# SpoVG minibinder: the surface around F57

F57 is the most distinctive residue of this site: an aromatic side chain on a strand of the target, with the charged neighbours R58 and D59 beside it. The target is SpoVG, the putative septation protein of bacteria. The rest of the site runs from F57 across the strand residues K35, I37, F44 and A46 to a loop around T14, K16 and M17. It therefore mixes greasy patches with many charges.

Target sequence: MEITDVRVRKLTNTGKMRALVSVTLDDAFVVHDIKVIEGEKGLFIAMPSRKASDGIFRDIAHPINTETRNIMQKLILDSYIKSLDEPDDVVTSSKEAEKVEVLV

The binder is a minibinder of 63 residues. Helix 1 lies over the loop, I37 and F44, while helix 2 covers F57, K35 and the loop's far side.

Starting design: MSEEVEKLEEELDKLLDEFIDVIEKYQEAQENGGDDEELRQKYMEANVETDDQFEKLEKALNS

In silico complex, binder last:
């Protein structure tokens, strides 16, 4: 499974909630409403959750292994940081993120 | 900027502070190899509350 697109929506007037992010998987499936939040230890991502009718909270979508979680977090946060140098939203693919790492 | 928007921003800030505190506690539990379902529920609850408040703010800004 490969992250093939990352779209960052930078936010204003929302305090430490810095961005909403959408990621596309294998050019075929998208997860919306991932949050970028700035805590004291640094930036975090939060996957979308919901309150079910039984009162239990459940993730709508989330990585199920540590490797995928780390890759997703790194790519999303790198895309957010890149967006700070630009005036509008940034679209980043996993292939472009790899190119930037090699060239810089 | 309306008084309604300012109130919504302040409430969002409050919810974000609570969410960040839970995020950090949940991360610490995971680093120690714990699987704390109660803390995971608090994390998801704060996550949803933050979403709901953000939606209220966004609606107010776009109305």
């Amino acid at each position: 499974m490969e992250i093939t697109d990352v779209r960052v929506r930078k936010l204003t007037n929302t305090g430490k909630m810095r961005a909403l992010v959408s990621v596309t998987l294998d050019d075929a499936f998208v997860v919306h409403d991932i949050k970028v939040i700035e805590g004291e230890k640094g930036l975090f991502i939060a996957m979308p959750s919901r309150k079910a009718s039984d009162g239990i909270f459940r993730d709508i979508a989330h990585p199920i292994n540590t490797e995928t979680r780390n890759i997703m977090q790194k790519l999303i946060l790198d895309s957010y940081i890149k967006s700070l140098d630009e005036p509008d939203d940034v679209v980043t693919s996993s292939k472009e993120a790899e190119k930037v790492e090699v060239l810089v | 900027m309306s008084e309604e928007v300012e109130k919504l921003e302040e409430e969002l800030d409050k919810l974000l502070d609570e969410f960040i505190d839970v995020i950090e506690k949940y991360q610490e539990a995971q680093e120690n190899g714990g699987d704390d379902e109660e803390l995971r529920q608090k994390y998801m609850e704060a996550n949803v509350e933050t979403d709901d408040q953000f939606e209220k703010l966004e609606k107010a800004l776009n109305s």

The structures and the effects on binding described here all come from computation; treat them as reasonable guesses, since nothing has been measured.

## Around F57 and the outer edge

The first replacement is M44L, in helix 2, and the mutant is predicted to bind better than the starting design. M44 touches the target's S49, F57, R58 and D59; L44 keeps only F57 and R58. The likely reason is that a compact, greasy leucine suits the F57 side chain, and that the contacts with polar S49 and D59 matter less. L44 is carried forward.

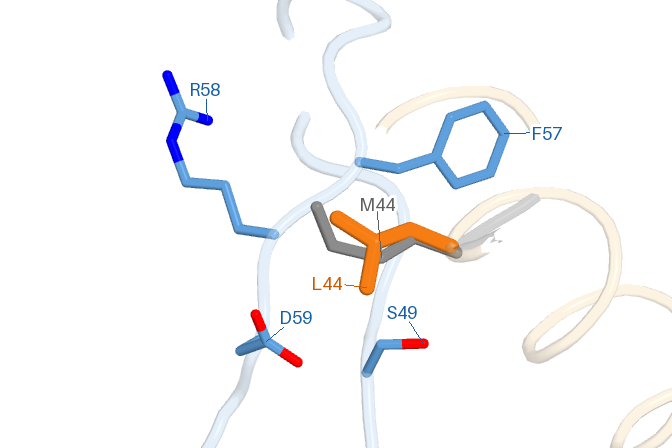
Close-up of M44L with the target's S49, F57, R58 and D59; the old side chain is gray, the new one orange and the target's residues blue. Each close-up shows one of several predicted models, with close polar atoms joined by dashes; the discussion ignores those that don't recur across predictions.

Q30L, at the end of helix 1, leaves predicted binding about level with the best design so far. Q30 lies at the margin, only just reaching the target's R69, and L30 has no lasting contact at all. With so little to lose, a neutral result is unsurprising. Q30 stays.

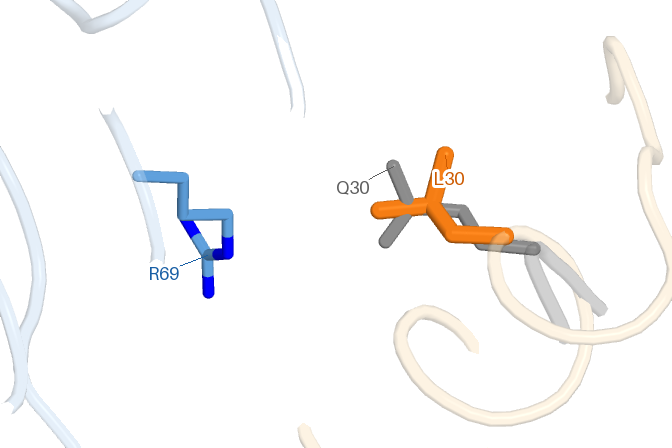
Close-up of Q30L with the target's R69.

D13E, in helix 1, also makes no real difference in silico. D13 comes near the target's G15 without settling on it, and E13 holds nothing steadily. The acid is kept and only its length changes, which probably matters little where contact is this thin. D13 stays.

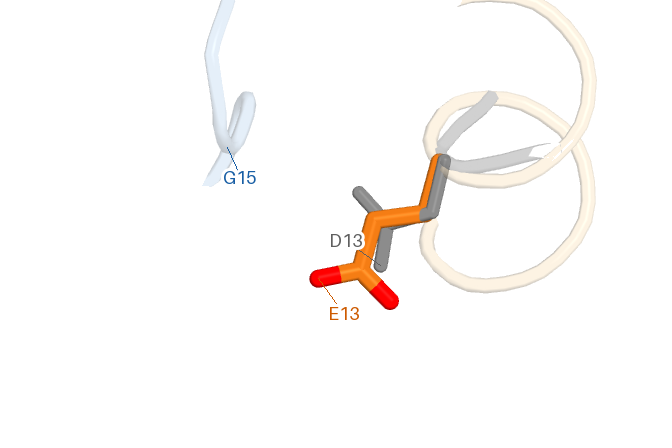
Close-up of D13E with the target's G15.

The next mutant combines two replacements, E9Q in helix 1 and E45R in helix 2, and outperforms the best design so far in silico. E9 has only a marginal contact with the target's N13, whereas the Q9 side chain hydrogen-bonds to N13's backbone. At position 45, both the old glutamate and the new arginine lie against F57. Arginine often pairs well with aromatic rings, which may help, but the two changes arrive together and the gain cannot be assigned to either. Both are carried forward.

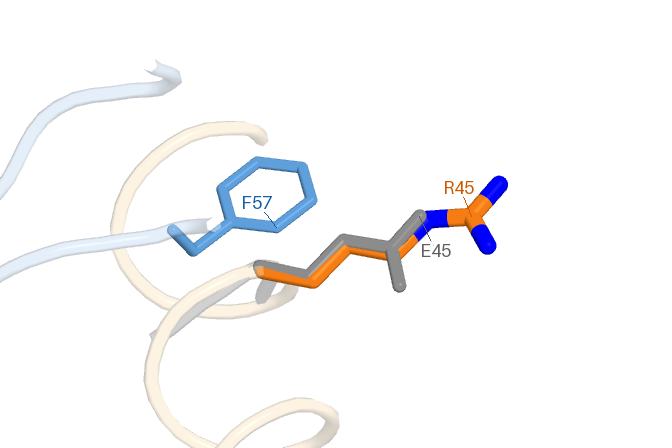
Close-up of E45R with the target's F57.

E49A, in helix 2, is predicted to bind about as well as the best design so far. Neither E49 nor A49 has a steady contact with the target, so the position appears to be a bystander. E49 stays.

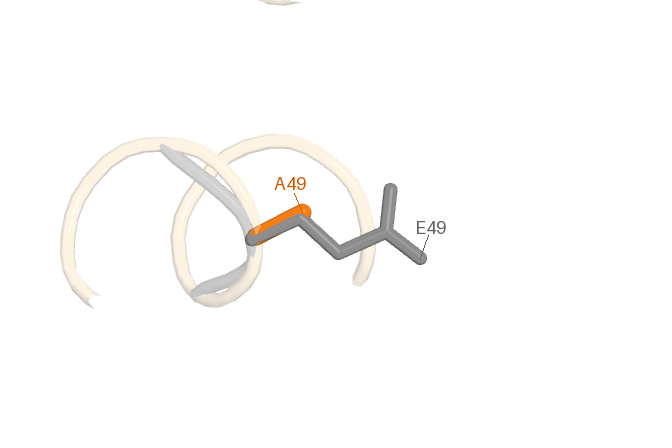
Close-up of E49A, where no target residue is close enough to be drawn.

## The K16 loop and F44

L16F, in the middle of helix 1, brings a large predicted loss. L16 rests on the target's K16 and M17; F16 touches both and adds K35 and I37. Elsewhere, E24 gains F44, N47's backbone gains a hydrogen bond to K35, and T50 loses its contact with K35. The contact list looks richer, so it does not explain the result; the extra bulk of phenylalanine may simply fit poorly. L16 stays.

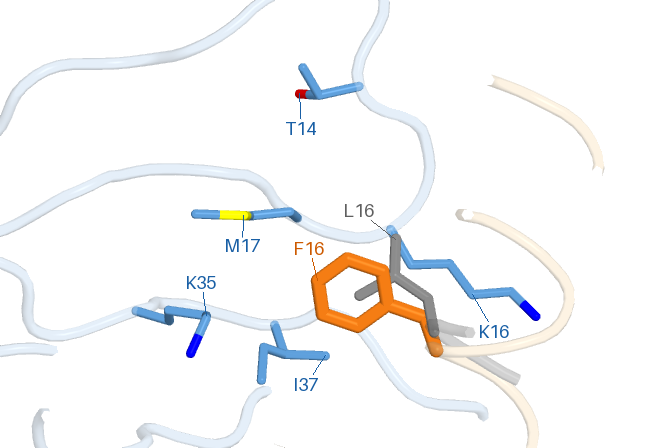
Close-up of L16F with the target's T14, K16, M17, K35 and I37.

I23Y, further along helix 1, is predicted to bind more tightly than the best design so far. I23 and Y23 both pack against the target's F44, and in the mutant the binder's I20 reaches F44 too. An aromatic side chain is a natural partner for another, which plausibly accounts for the gain. Y23 is carried forward.

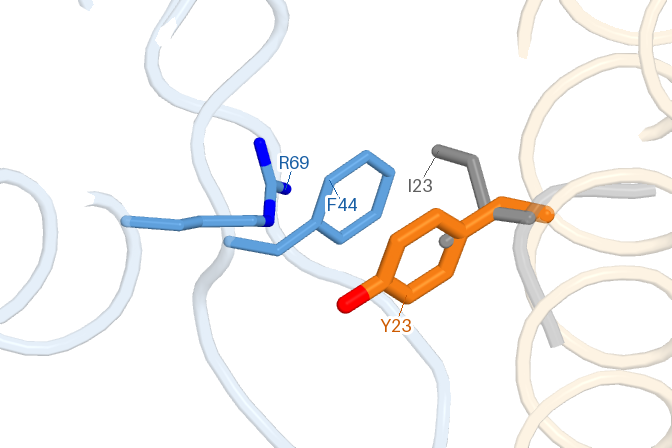
Close-up of I23Y with the target's F44 and R69.

## Helix 2 over the loop and K35

F54H, in helix 2, holds predicted binding about where it was. F54 covers the target's L11, T14, M17 and L20, while H54 keeps only L11 and M17. A more polar ring with fewer greasy contacts might be expected to cost something, and the contacts do not show why it doesn't. F54 stays.

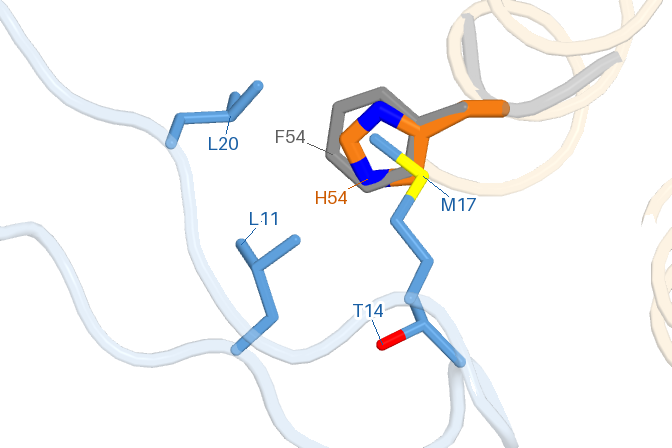
Close-up of F54H with the target's L11, T14, M17 and L20.

D51S, also in helix 2, is predicted to be on a par with the best design so far. D51 forms a salt bridge with the target's K35; S51 forms a hydrogen bond to it instead, and N47's backbone adds another. These polar contacts may make up for the missing charge. D51 stays.

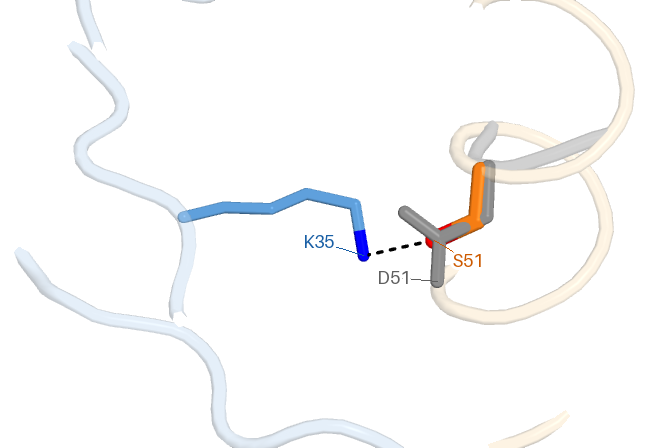
Close-up of D51S with the target's K35.

Q9S, near the start of helix 1, produces no clear predicted change. The hydrogen bond from Q9 to the backbone of the target's N13 disappears, and the shorter S9 only grazes that residue. That bond therefore seems to contribute little. Q9 stays.

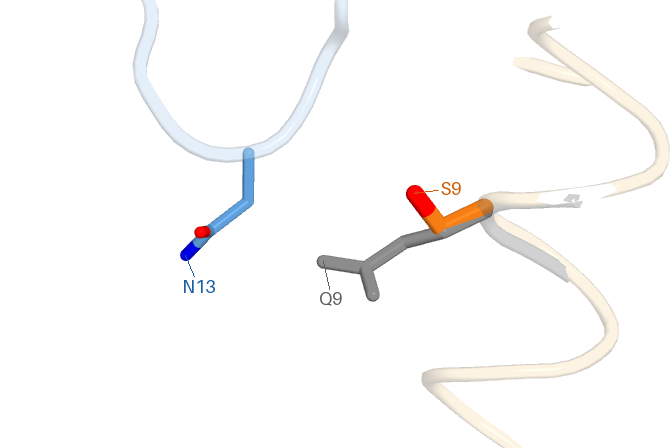
Close-up of Q9S with the target's N13.

E24Q, in helix 1, leaves the modelled interface about as good as before. In the best design so far E24 makes only light contact with the target's E40 and K41, and Q24 does the same. With an acid on one side and a base on the other, removing the charge may roughly balance out. E24 stays.

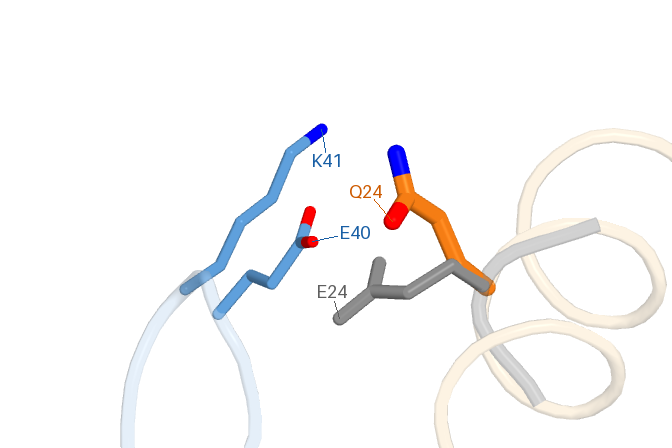
Close-up of E24Q with the target's E40 and K41.

L57A, towards the end of helix 2, scarcely alters predicted binding. L57 lightly touches the target's N13 and T14, and A57 reaches neither. The binder's L16 also loses its contact with the target's K16. The original contact was slight, so trimming the side chain probably gives up little. L57 stays.

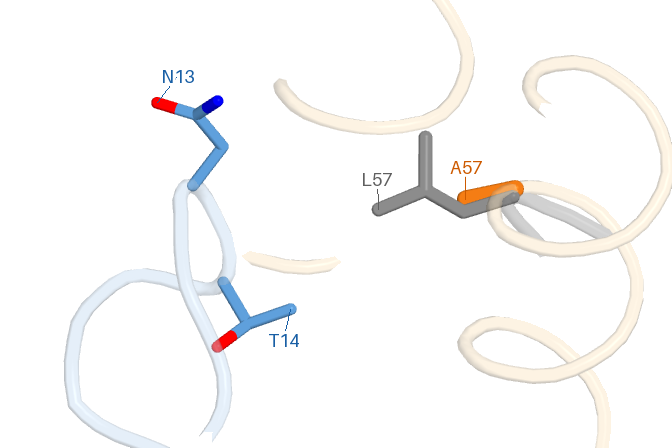
Close-up of L57A with the target's N13 and T14.

R45H, back beside F57, comes out level with the best design so far in silico. R45 and H45 both pack against the target's F57. Each can sit well against an aromatic ring, which may be why they are interchangeable here. R45 stays.

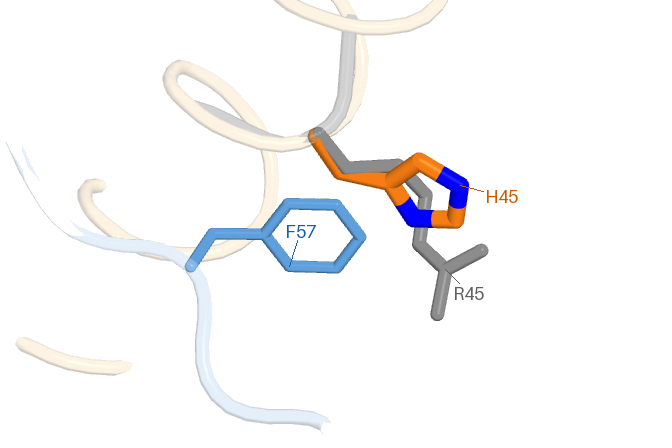
Close-up of R45H with the target's F57.

## The strand core and its borders

L16Q returns to the middle of helix 1, and the mutant is predicted to bind far worse. L16 packs against the target's K16 and M17. Q16 instead touches G15 and K16 and hydrogen-bonds to the backbone of T14 and K16, but loses M17; T50 also loses K35. New hydrogen bonds apparently do not repay the loss of a greasy side chain. L16 stays.

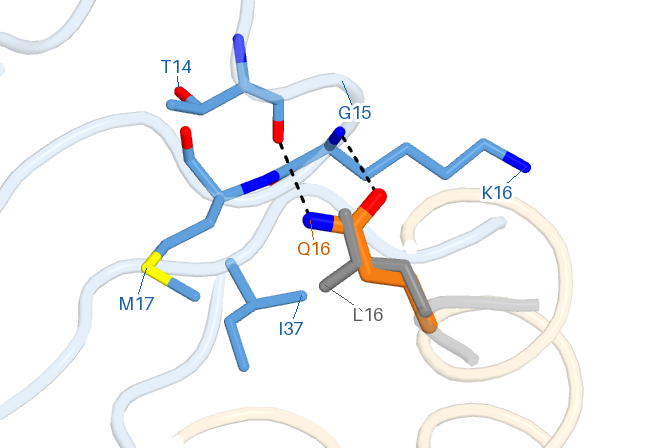
Close-up of L16Q with the target's T14, G15, K16, M17 and I37.

F19W, in helix 1, underperforms the best design so far in silico. F19 packs against the target's I37 and A46; W19 keeps both and adds K35, while the binder's D51 no longer packs on K35, though its salt bridge remains. More contact does not help here, perhaps because tryptophan is too large for the space. F19 stays.

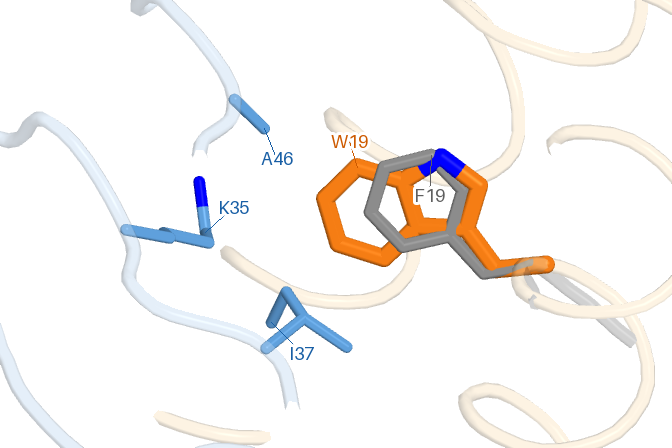
Close-up of F19W with the target's K35, I37 and A46.

I20R, next to it, causes the modelled interface to deteriorate badly. I20 packs against the target's K16, I37, G39 and F44. R20 keeps G39 and F44 and adds E40, but loses I37 and puts its positive charge near K16. New contacts from D13, L57 and L61 to the loop do not rescue it. Repulsion between like charges is a plausible cause. I20 stays.

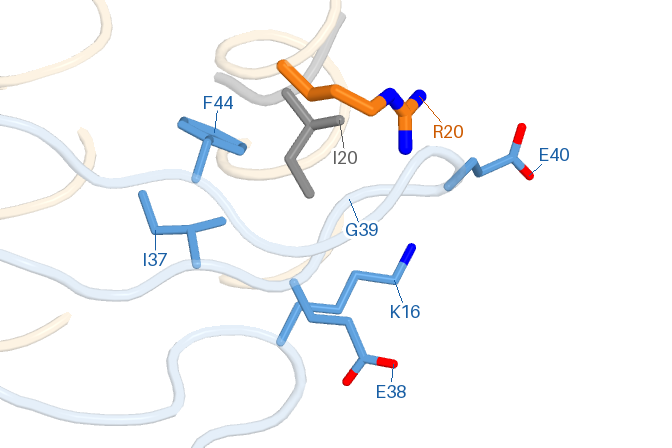
Close-up of I20R with the target's K16, I37, E38, G39, E40 and F44.

L44D, facing F57, is predicted to bind much more weakly. L44 packs against the target's F57 and R58; D44 keeps F57, loses R58 and places a negative charge near D59. The binder's Q41 also loses its packing on F57 and its hydrogen bond to that residue's backbone. An acid is probably a poor match for this greasy spot beside another acid. L44 stays.

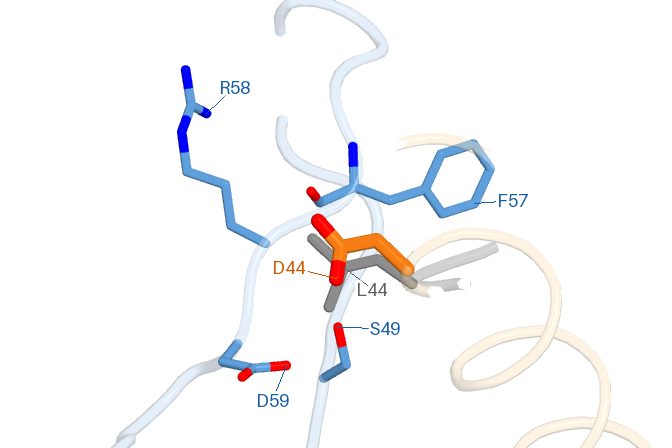
Close-up of L44D with the target's S49, F57, R58 and D59.

D51Y, facing K35, gives roughly unchanged predicted binding. The salt bridge between D51 and the target's K35 goes. Y51 instead packs against L20, D33 and K35 and hydrogen-bonds to D33, while T50 loses K35. The broader contact may offset the lost charge pair. D51 stays.

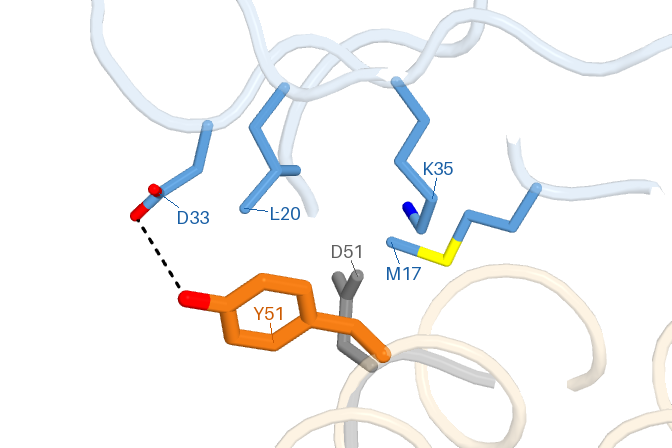
Close-up of D51Y with the target's M17, L20, D33 and K35.

N47F, in helix 2, brings a steep predicted loss. The N47 side chain hydrogen-bonds to the target's K35, S49 and the backbone of M47. F47 packs against K35, A46, M47, P48 and S49 but makes none of those bonds; V48 also loses S49, and T50 loses K35. Greasy contact seems unable to stand in for the hydrogen bonds. N47 stays.

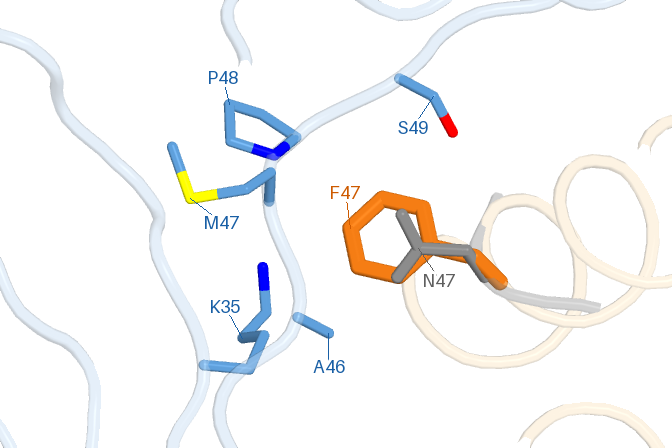
Close-up of N47F with the target's K35, A46, M47, P48 and S49.

The best design overall carries M44L, E9Q, E45R and I23Y, and is predicted to bind far better than the starting design.

Final design: MSEEVEKLQEELDKLLDEFIDVYEKYQEAQENGGDDEELRQKYLRANVETDDQFEKLEKALNS

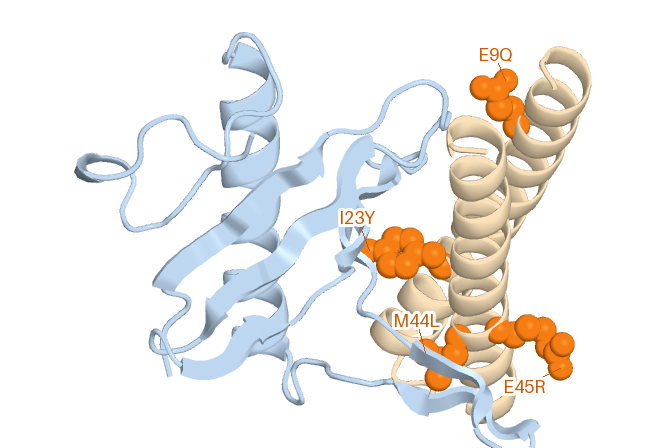
The whole final complex, with the target pale blue, the binder pale orange and the side chains that differ from the start shown as orange spheres.

## What this target wants from a binder

The predictions favor a greasy centre on helix 1. Position 16 wants leucine over K16 and M17, since both a bulkier ring and a polar chain lose heavily. Position 19 favors phenylalanine over tryptophan against I37 and A46. Position 20 suits isoleucine, and a positive charge near K16 is best avoided. Position 23 favors tyrosine against F44.

On helix 2, position 44 wants a greasy side chain on F57, with leucine ahead of methionine and an acid near D59 strongly disfavored. Position 47 wants asparagine's hydrogen bonds to K35, S49 and the backbone of M47. Position 45 accepts arginine or histidine beside F57, but whether arginine itself beats glutamate remains open, because it arrives together with E9Q.

Other positions are more forgiving. Position 51 tolerates an acid, serine or tyrosine near K35, and position 54 tolerates histidine as well as phenylalanine. The changes tried singly at 9, 13, 24, 30, 49 and 57 hardly matter in the predictions. The broader lesson is that a longer contact list is no guarantee: size, charge and hydrogen bonding have to suit each spot.